The target is a RICIN domain-containing protein from Streptomycetaceae, possibly a single domain of it: MLKTGKIALAFAAGLLASAFAATAPTASAAPAADFAVVKSVEYGSYLHPEPDRSVVLGDPHEWVFTRTPSGAYMIRTSNLPGAPCLTSEGDGQPVVVAVCRRPGVGGQYWRLTHTDPDQSNPVLIESADYPDEVLEAHGTGTMVTLESKTNHTDQQWEVSGPEED

The starting design is an 82-residue minibinder: MDRFEEILRELEKALTDWVNGKITFEEYKKESKEYRKELRQFPDKQDELDKAYNFAYEVYLSYVKGMSLKEAYEKHKKKYLQ

Here is the predicted structure of the unmutated complex.
Amino acid sequence: MLKTGKIALAFAAGLLASAFAATAPTASAAPAADFAVVKSVEYGSYLHPEPDRSVVLGDPHEWVFTRTPSGAYMIRTSNLPGAPCLTSEGDGQPVVVAVCRRPGVGGQYWRLTHTDPDQSNPVLIESADYPDEVLEAHGTGTMVTLESKTNHTDQQWEVSGPEED
Amino acid sequence: MDRFEEILRELEKALTDWVNGKITFEEYKKESKEYRKELRQFPDKQDELDKAYNFAYEVYLSYVKGMSLKEAYEKHKKKYLQ
Repeated sequence: MLKTGKIALAFAAGLLASAFAATAPTASAAPAADFAVVKSVEYGSYLHPEPDRSVVLGDPHEWVFTRTPSGAYMIRTSNLPGAPCLTSEGDGQPVVVAVCRRPGVGGQYWRLTHTDPDQSNPVLIESADYPDEVLEAHGTGTMVTLESKTNHTDQQWEVSGPEED
Repeated sequence: MDRFEEILRELEKALTDWVNGKITFEEYKKESKEYRKELRQFPDKQDELDKAYNFAYEVYLSYVKGMSLKEAYEKHKKKYLQ
């Protein structure tokens, strides 16, 4: 009865359970886009876009998380003209903001992964375009980079809603 | 006219008002942020929105690198407004 088990049970249930468990959303009840501040666990300062495209740890900034059909996010600035996207430029490189591009180009797709499956925060902010690479903080006032995963808190972030105006 | 197209026109107007000196940069940022909140209602319009946003960002980026606003606007107009 291999074919009957294939149809009814193994492929649908296993795949759905695996996919859903792996993608438990930190902002699951939100509409298509969420406003959030992104705070470094290690340093207590925030992901912040600068006028020169650089992204540093600094004052709170509301990022707009736009969920794609794949479950990855585009992460846009809220206060810069054109809402440029958080962009990775490769392993070990600083992240920047840049013109938002179509999926699969430019390193602009991100996944949030719980560090503790029982808690919504902290998370890793993983590149969907550079496997096993995550955002890493290097101190307040410094650029944030894309780095290979470690077990360190400098790669952990608290993504939370901002205070209401 | 549908609400999404109305917002795109308001974004275009805010950009040109800033370029022409009718509003300050801070006023422009405040107006465009308000439209971003409402645009959450239209997640299926991403491609159309990206064209308008990318134009505004390219103008801004040229401006902060030292180009005049009018020059920056005209430079990027052909790519994004055709």

The site centres on a target loop running from Ser78 to Pro84, which offers proline rings and exposed backbone. Around it, the target presents nonpolar Phe35, Ala98 and Val99, and charged Arg53, Glu62 and Arg76. The binder meets this surface with helices 2 and 3. All structures and binding effects here are model predictions, and experiments might show otherwise.

Each round alters the incumbent, the best design so far, and is judged against it.

## Round 1: Lys37Ser

Binder Lys37, in helix 2, rests against target Phe35. Is predicted binding worse or better with Lys37Ser?

Result: Neither; it is about unchanged, and the starting design stays. Ser37 touches and hydrogen-bonds to target Asp34 instead, so a new polar contact may offset the lost packing.

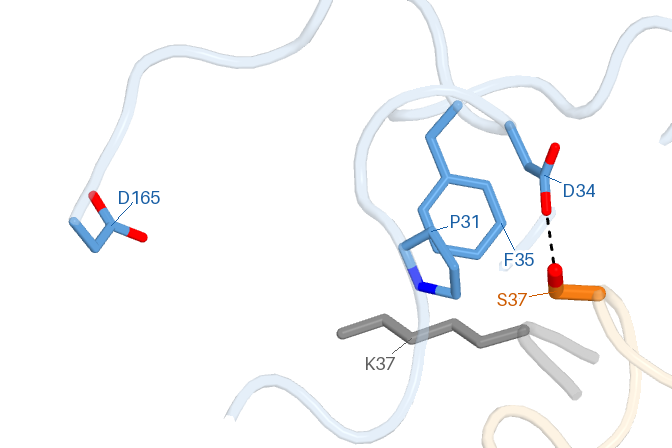
Lys37Ser near target Asp34 and Phe35, with the old side chain gray, the new one orange and target residues blue. The close-ups each come from a single predicted structure, whose polar contacts are dashed; a bond that most other predictions lack is treated as absent in the text.

## Round 2: Arg36Leu and Tyr57Ile

Binder Arg36, in helix 2, hydrogen-bonds to the target backbone at Thr77, Ser78 and Leu80, and touches Ser78 and Ala83. Binder Tyr57, in helix 3, lies against target Pro81, Gly82, Pro84, Ala98 and Val99. Does the variant with Arg36Leu and Tyr57Ile outperform the incumbent at binding?

Result: No, it is predicted to underperform and is dropped. The binder cannot be placed reliably, so its new contacts are unknown. Leucine lacks arginine's side-chain hydrogen bonds and isoleucine lacks tyrosine's broad ring, so either loss could be responsible.

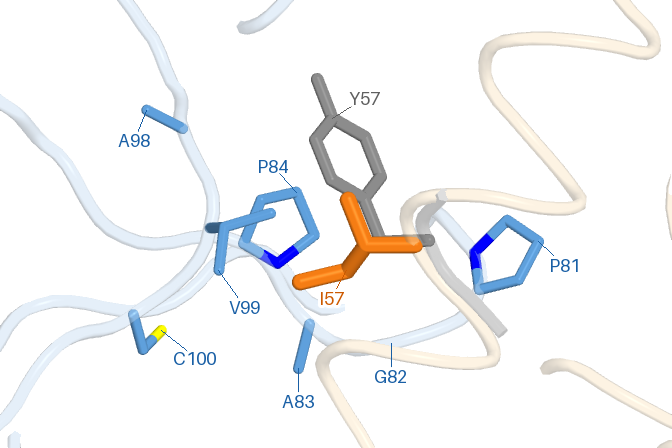
Tyr57Ile among target Pro81, Gly82, Pro84, Ala98 and Val99.

## Round 3: Lys13Glu

Binder Lys13, in helix 1, makes no lasting contact with the target. Is Lys13Glu expected to be affinity-enhancing or affinity-reducing?

Result: Expected to be strongly enhancing, and this variant becomes the incumbent. Glu13 has no regular target partner either, so contacts do not explain the gain. Reversing the charge might steady the binder's fold or improve long-range electrostatics.

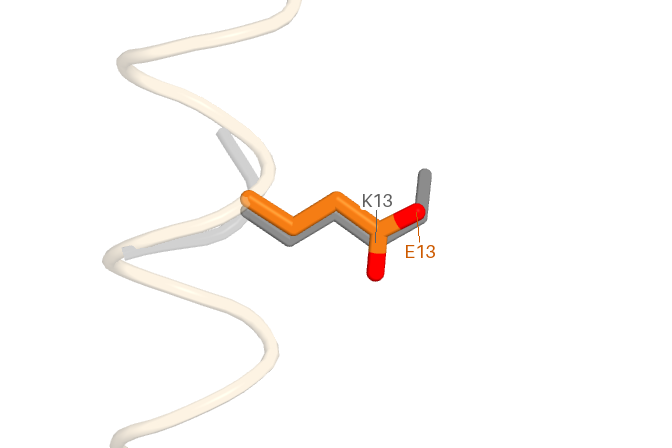
Lys13Glu, with no target residue close enough to draw.

## Round 4: Thr16Glu

Binder Thr16, a turn further along helix 1, also sits away from the target. Can you say whether the binder attaches better after Thr16Glu?

Result: No, it is predicted to attach about as before, so Thr16 stays. Glu16 finds no partner, although binder Asp47 picks up a contact with target Arg102. Simply adding negative charge to this helix seems insufficient.

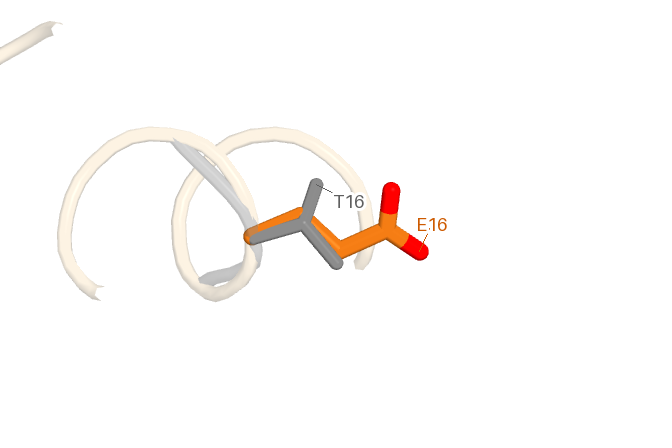
Thr16Glu, with the old binder laid onto the new pose and no target residue in range.

## Round 5: Tyr53Asn

In the incumbent, Tyr53 of helix 3 leans on target Arg76 and Gly82. Is binding to the target worse or better with Tyr53Asn?

Result: Better in the prediction, and Asn53 joins Glu13 in the incumbent. Asparagine keeps the contact with target Gly82 and gives up the one with Arg76. A small polar side chain may fit beside this loop more comfortably than a bulky ring, even though it touches less.

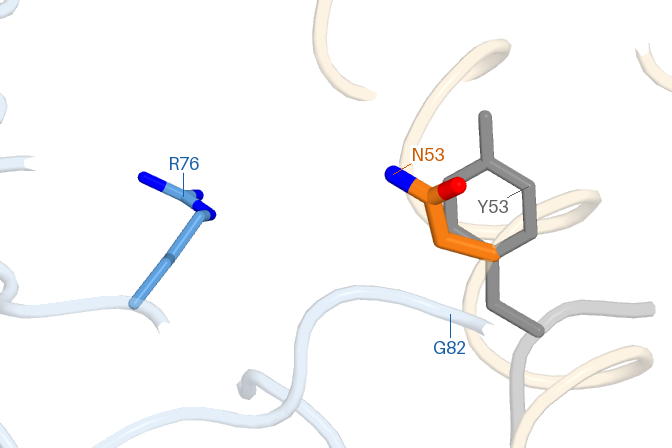
Tyr53Asn beside target Arg76 and Gly82.

## Round 6: Tyr57Met

Binder Tyr57 now covers target Pro84, Ala98 and Val99. Does the Tyr57Met variant outperform the incumbent at binding?

Result: No, it is predicted to underperform by a wide margin, and Tyr57 stays. No dependable bound arrangement emerges, just as when isoleucine occupies this position in round 2. Here the substitution stands alone, suggesting that this nonpolar patch needs a flat, rigid ring that an aliphatic chain cannot imitate.

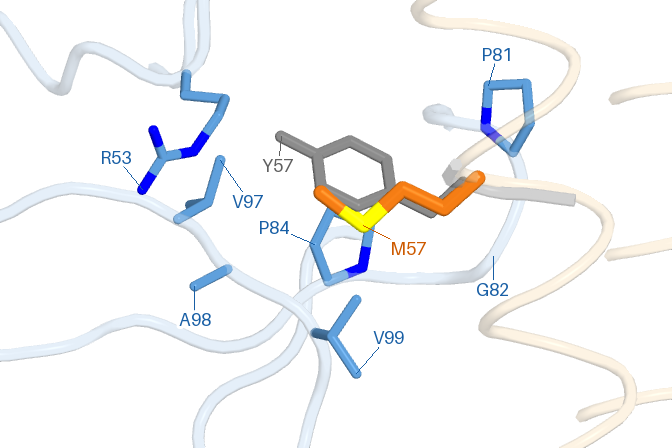
Tyr57Met among target Pro81, Pro84, Ala98 and Val99.

## Round 7: Lys51Tyr

Binder Lys51 belongs to helix 3 but has no consistent target partner. Is Lys51Tyr expected to enhance or reduce affinity?

Result: Expected to do neither, and the incumbent stands. Tyr51 does not engage the target, and a ring presumably adds little without a surface to cover.

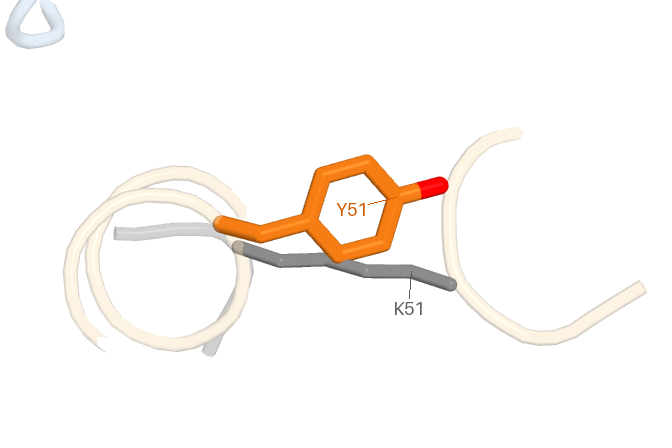
Lys51Tyr, with no target residue near enough to show.

## Round 8: Lys33Glu

Binder Lys33, in helix 2, touches target Phe35 and forms a salt bridge with target Glu62. Would you say the binder attaches better after Lys33Glu?

Result: No, modelled attachment is about as before, and Lys33 stays. The binder shifts, and Glu33 meets target Ser78 and Asn79, hydrogen-bonding to the latter's backbone. Binder Arg36 trades its backbone hydrogen bond at target Ser78 for one at Leu80, while binder Tyr60 loses touch with that leucine. Binder Lys37 gains contact with target Phe35, and binder Asp47 forms a salt bridge with target Arg102. These exchanges may make up for the broken bridge to Glu62.

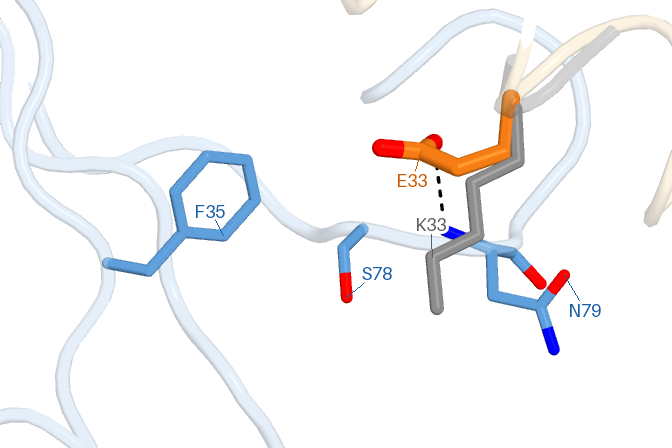
Lys33Glu near target Phe35, Ser78 and Asn79, with the old binder laid onto the new pose.

## Round 9: Gln41Glu

Binder Gln41, in helix 2, holds no stable contact with the target. Is binding worse or better with Gln41Glu?

Result: Neither; predicted binding is about unchanged, and Gln41 stays. Glu41 is likewise unengaged. Binder Val64 loses its contact with target Pro51, apparently at little cost.

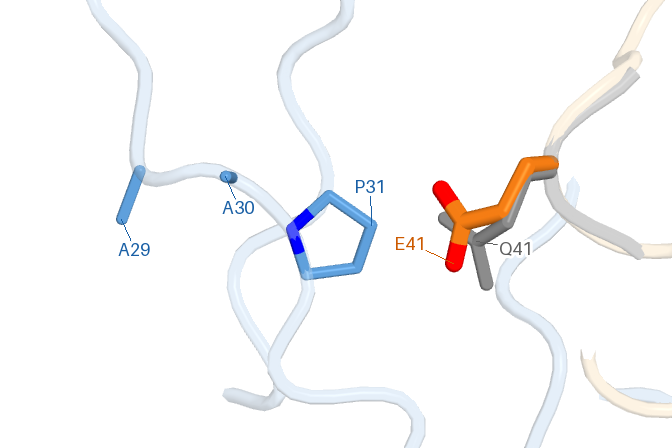
Gln41Glu near target Ala29, Ala30 and Pro31.

## Round 10: Phe25Leu and Asn53Tyr

Binder Phe25, in helix 2, sits against target Pro81, and binder Asn53 against target Gly82. Does the variant with Phe25Leu and Asn53Tyr outperform the incumbent?

Result: No, its computed binding is far worse, and it is dropped. Leu25 only grazes target Pro81, while Tyr53 meets target Gly82 and Ala83. Binder Lys29 reaches Pro81, and binder Arg36 gains packing with target Ser78 and a hydrogen bond to the Leu80 backbone. Binder Arg40, however, leaves target Val64. Round 5 makes the restored tyrosine a suspect, but this pair alone cannot apportion the loss.

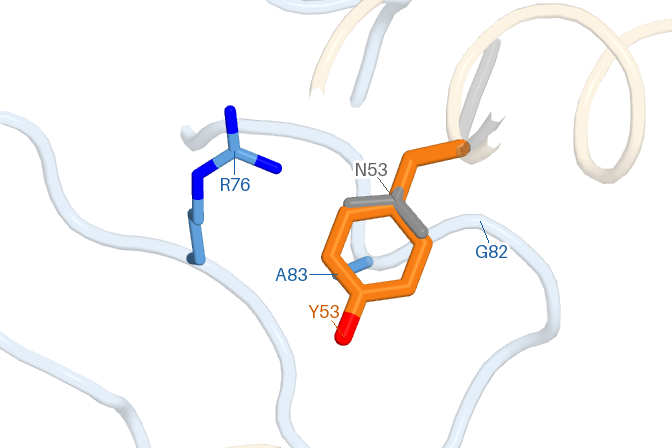
Asn53Tyr beside target Arg76, Gly82 and Ala83.

## Round 11: Phe25Leu and Asp47Glu

Binder Phe25 still rests on target Pro81. Binder Asp47, in helix 3, pairs with target Arg102 in the starting design but has no lasting partner in the incumbent. Are Phe25Leu and Asp47Glu together expected to enhance or reduce affinity?

Result: Expected to enhance it, and both enter the incumbent. Leu25 again just brushes target Pro81, binder Lys29 again settles against that proline, and Glu47 has no regular partner. The smaller leucine may make room for Lys29, but neither substitution is tested alone, so neither earns the credit. Since Leu25 appears in both rounds, the loss in round 10 probably involves Tyr53.

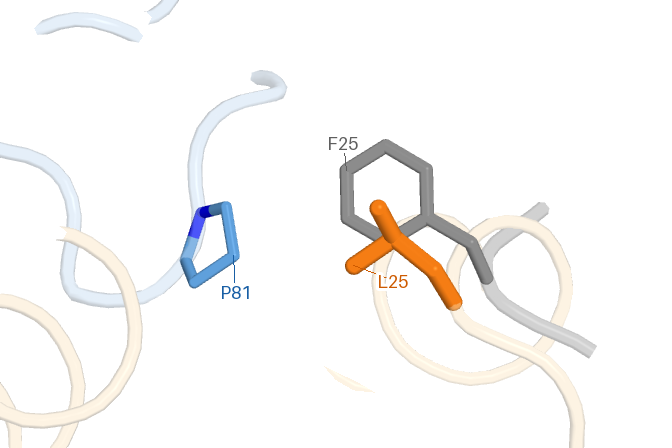
Phe25Leu beside target Pro81.

## Round 12: Arg9Lys

Binder Arg9, in helix 1, lies outside the interface. Can you say whether the binder attaches better after Arg9Lys?

Result: No, it is predicted to attach much as before, and Arg9 stays. Lys9 keeps the positive charge and remains off the target, which probably explains why so little changes.

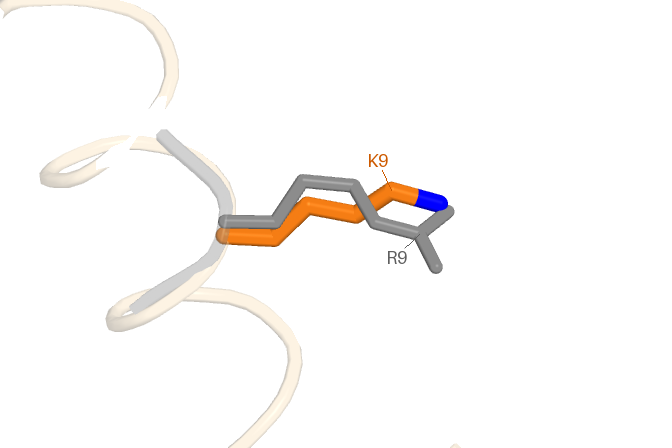
Arg9Lys, with no target residue within drawing distance.

## Round 13: Glu12Leu and Gln82Asn

Neither binder Glu12, in helix 1, nor Gln82, in the binder's terminal loop, touches the target consistently. Is binding worse or better with Glu12Leu and Gln82Asn?

Result: Neither; the prediction is about unchanged, and the pair is set aside. The new residues form no lasting target contacts. Both substitutions may be neutral, or their effects may cancel.

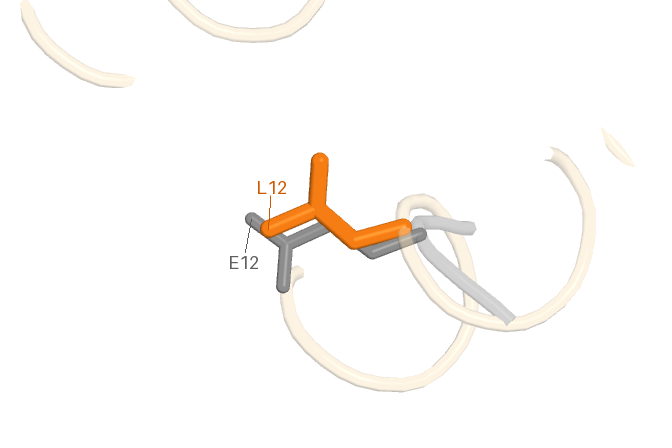
Glu12Leu, with no target residue close enough to appear.

## Round 14: Gln82Asn

Binder Gln82 ends the chain without a target partner. Does the variant with Gln82Asn alone outperform the incumbent at binding?

Result: No, they are predicted to perform alike, and Gln82 stays. Asn82 is also unengaged, so shortening this amide side chain seems immaterial.

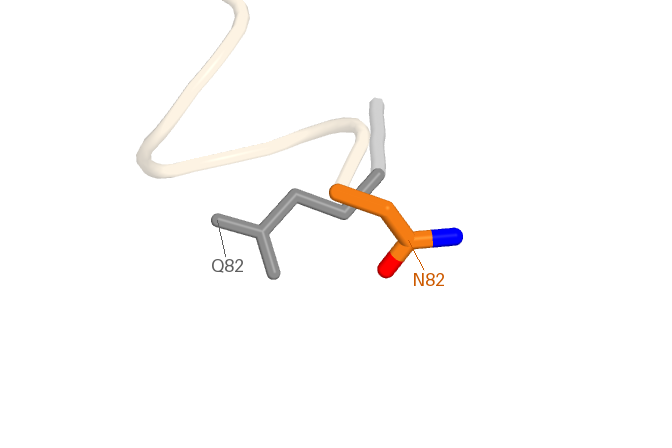
Gln82Asn, with no target residue nearby to draw.

## Round 15: Glu12Leu

Binder Glu12 carries a negative charge outside the interface. Is Glu12Leu alone expected to be affinity-enhancing or affinity-reducing?

Result: Expected to be neither, and Glu12 stays. Leu12 finds no target surface to settle on. Together with round 14, this argues that round 13 combines two neutral substitutions.

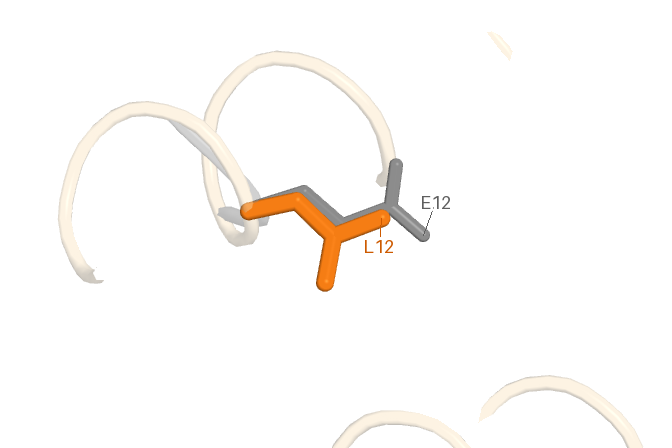
Glu12Leu, with the old binder laid onto the new pose and no target residue in range.

## Round 16: Arg9Lys and Lys51Tyr

Binder Arg9 in helix 1 and Lys51 in helix 3 both lack regular target partners. Would you say the binder attaches better with Arg9Lys and Lys51Tyr together?

Result: No, computed attachment is about as before, and the incumbent stands. Neither new residue holds on to the target, consistent with their separate results in rounds 7 and 12.

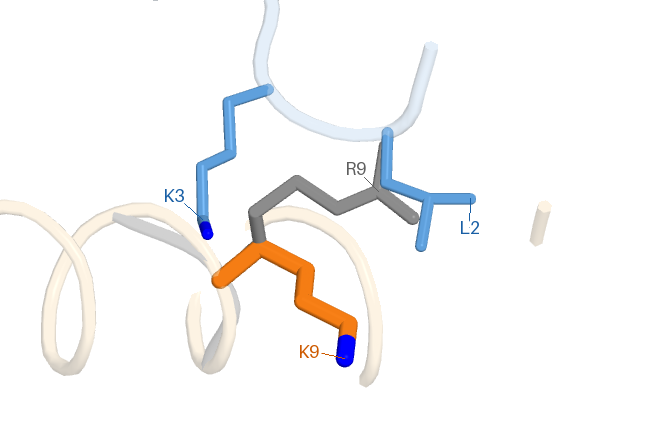
Arg9Lys near target Leu2 and Lys3, with the old binder laid onto the new pose.

## The final design

The overall best is the incumbent from round 11: MDRFEEILRELEEALTDWVNGKITLEEYKKESKEYRKELRQFPDKQEELDKANNFAYEVYLSYVKGMSLKEAYEKHKKKYLQ

It carries Lys13Glu, Phe25Leu, Asp47Glu and Tyr53Asn. It is predicted to bind far better than the starting design, and its interface is modelled with confidence.

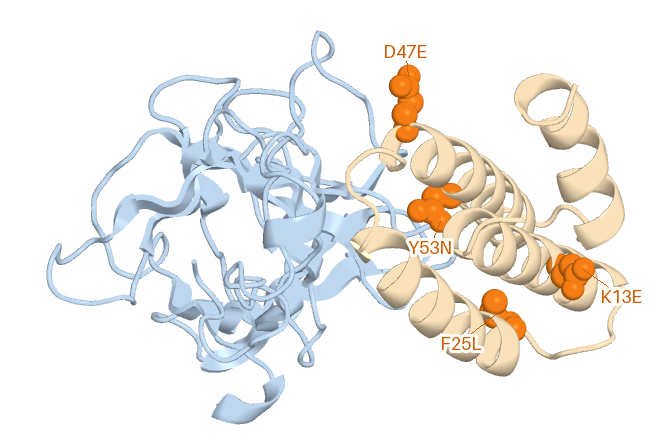
The final complex, with the target pale blue, the binder pale orange and the side chains that differ from the start as orange spheres.

## What this target wants from a binder

The predictions favor aromatic side chains against the target's loop prolines. The clearest case is binder Tyr57, over target Pro84, Ala98 and Val99. Binder Tyr28, Lys29 and Tyr60 gather around target Pro81, although none is tested by substitution. Beside target Gly82, small polar asparagine is favored at binder position 53.

Polar contacts surround this packing in the model. Binder Arg36 and Asn54 hydrogen-bond to the target backbone at Ser78 and Cys100, respectively. Binder Asp50 forms a salt bridge with target Arg76, and binder Lys33 with target Glu62, though position 33 also tolerates glutamate in a shifted pose. Binder Lys37, Arg40, Glu58 and Leu61 add packing against target Phe35, Val64, Val99 and Arg53, in that order.

The predictions also favor binder Glu13, for reasons the contacts do not reveal, and Leu25 with Glu47 as a pair. The other substitutions tried outside the interface make little difference. What the predictions advise against is restoring the bulky tyrosine at binder position 53 or exchanging the ring at position 57 for an aliphatic side chain.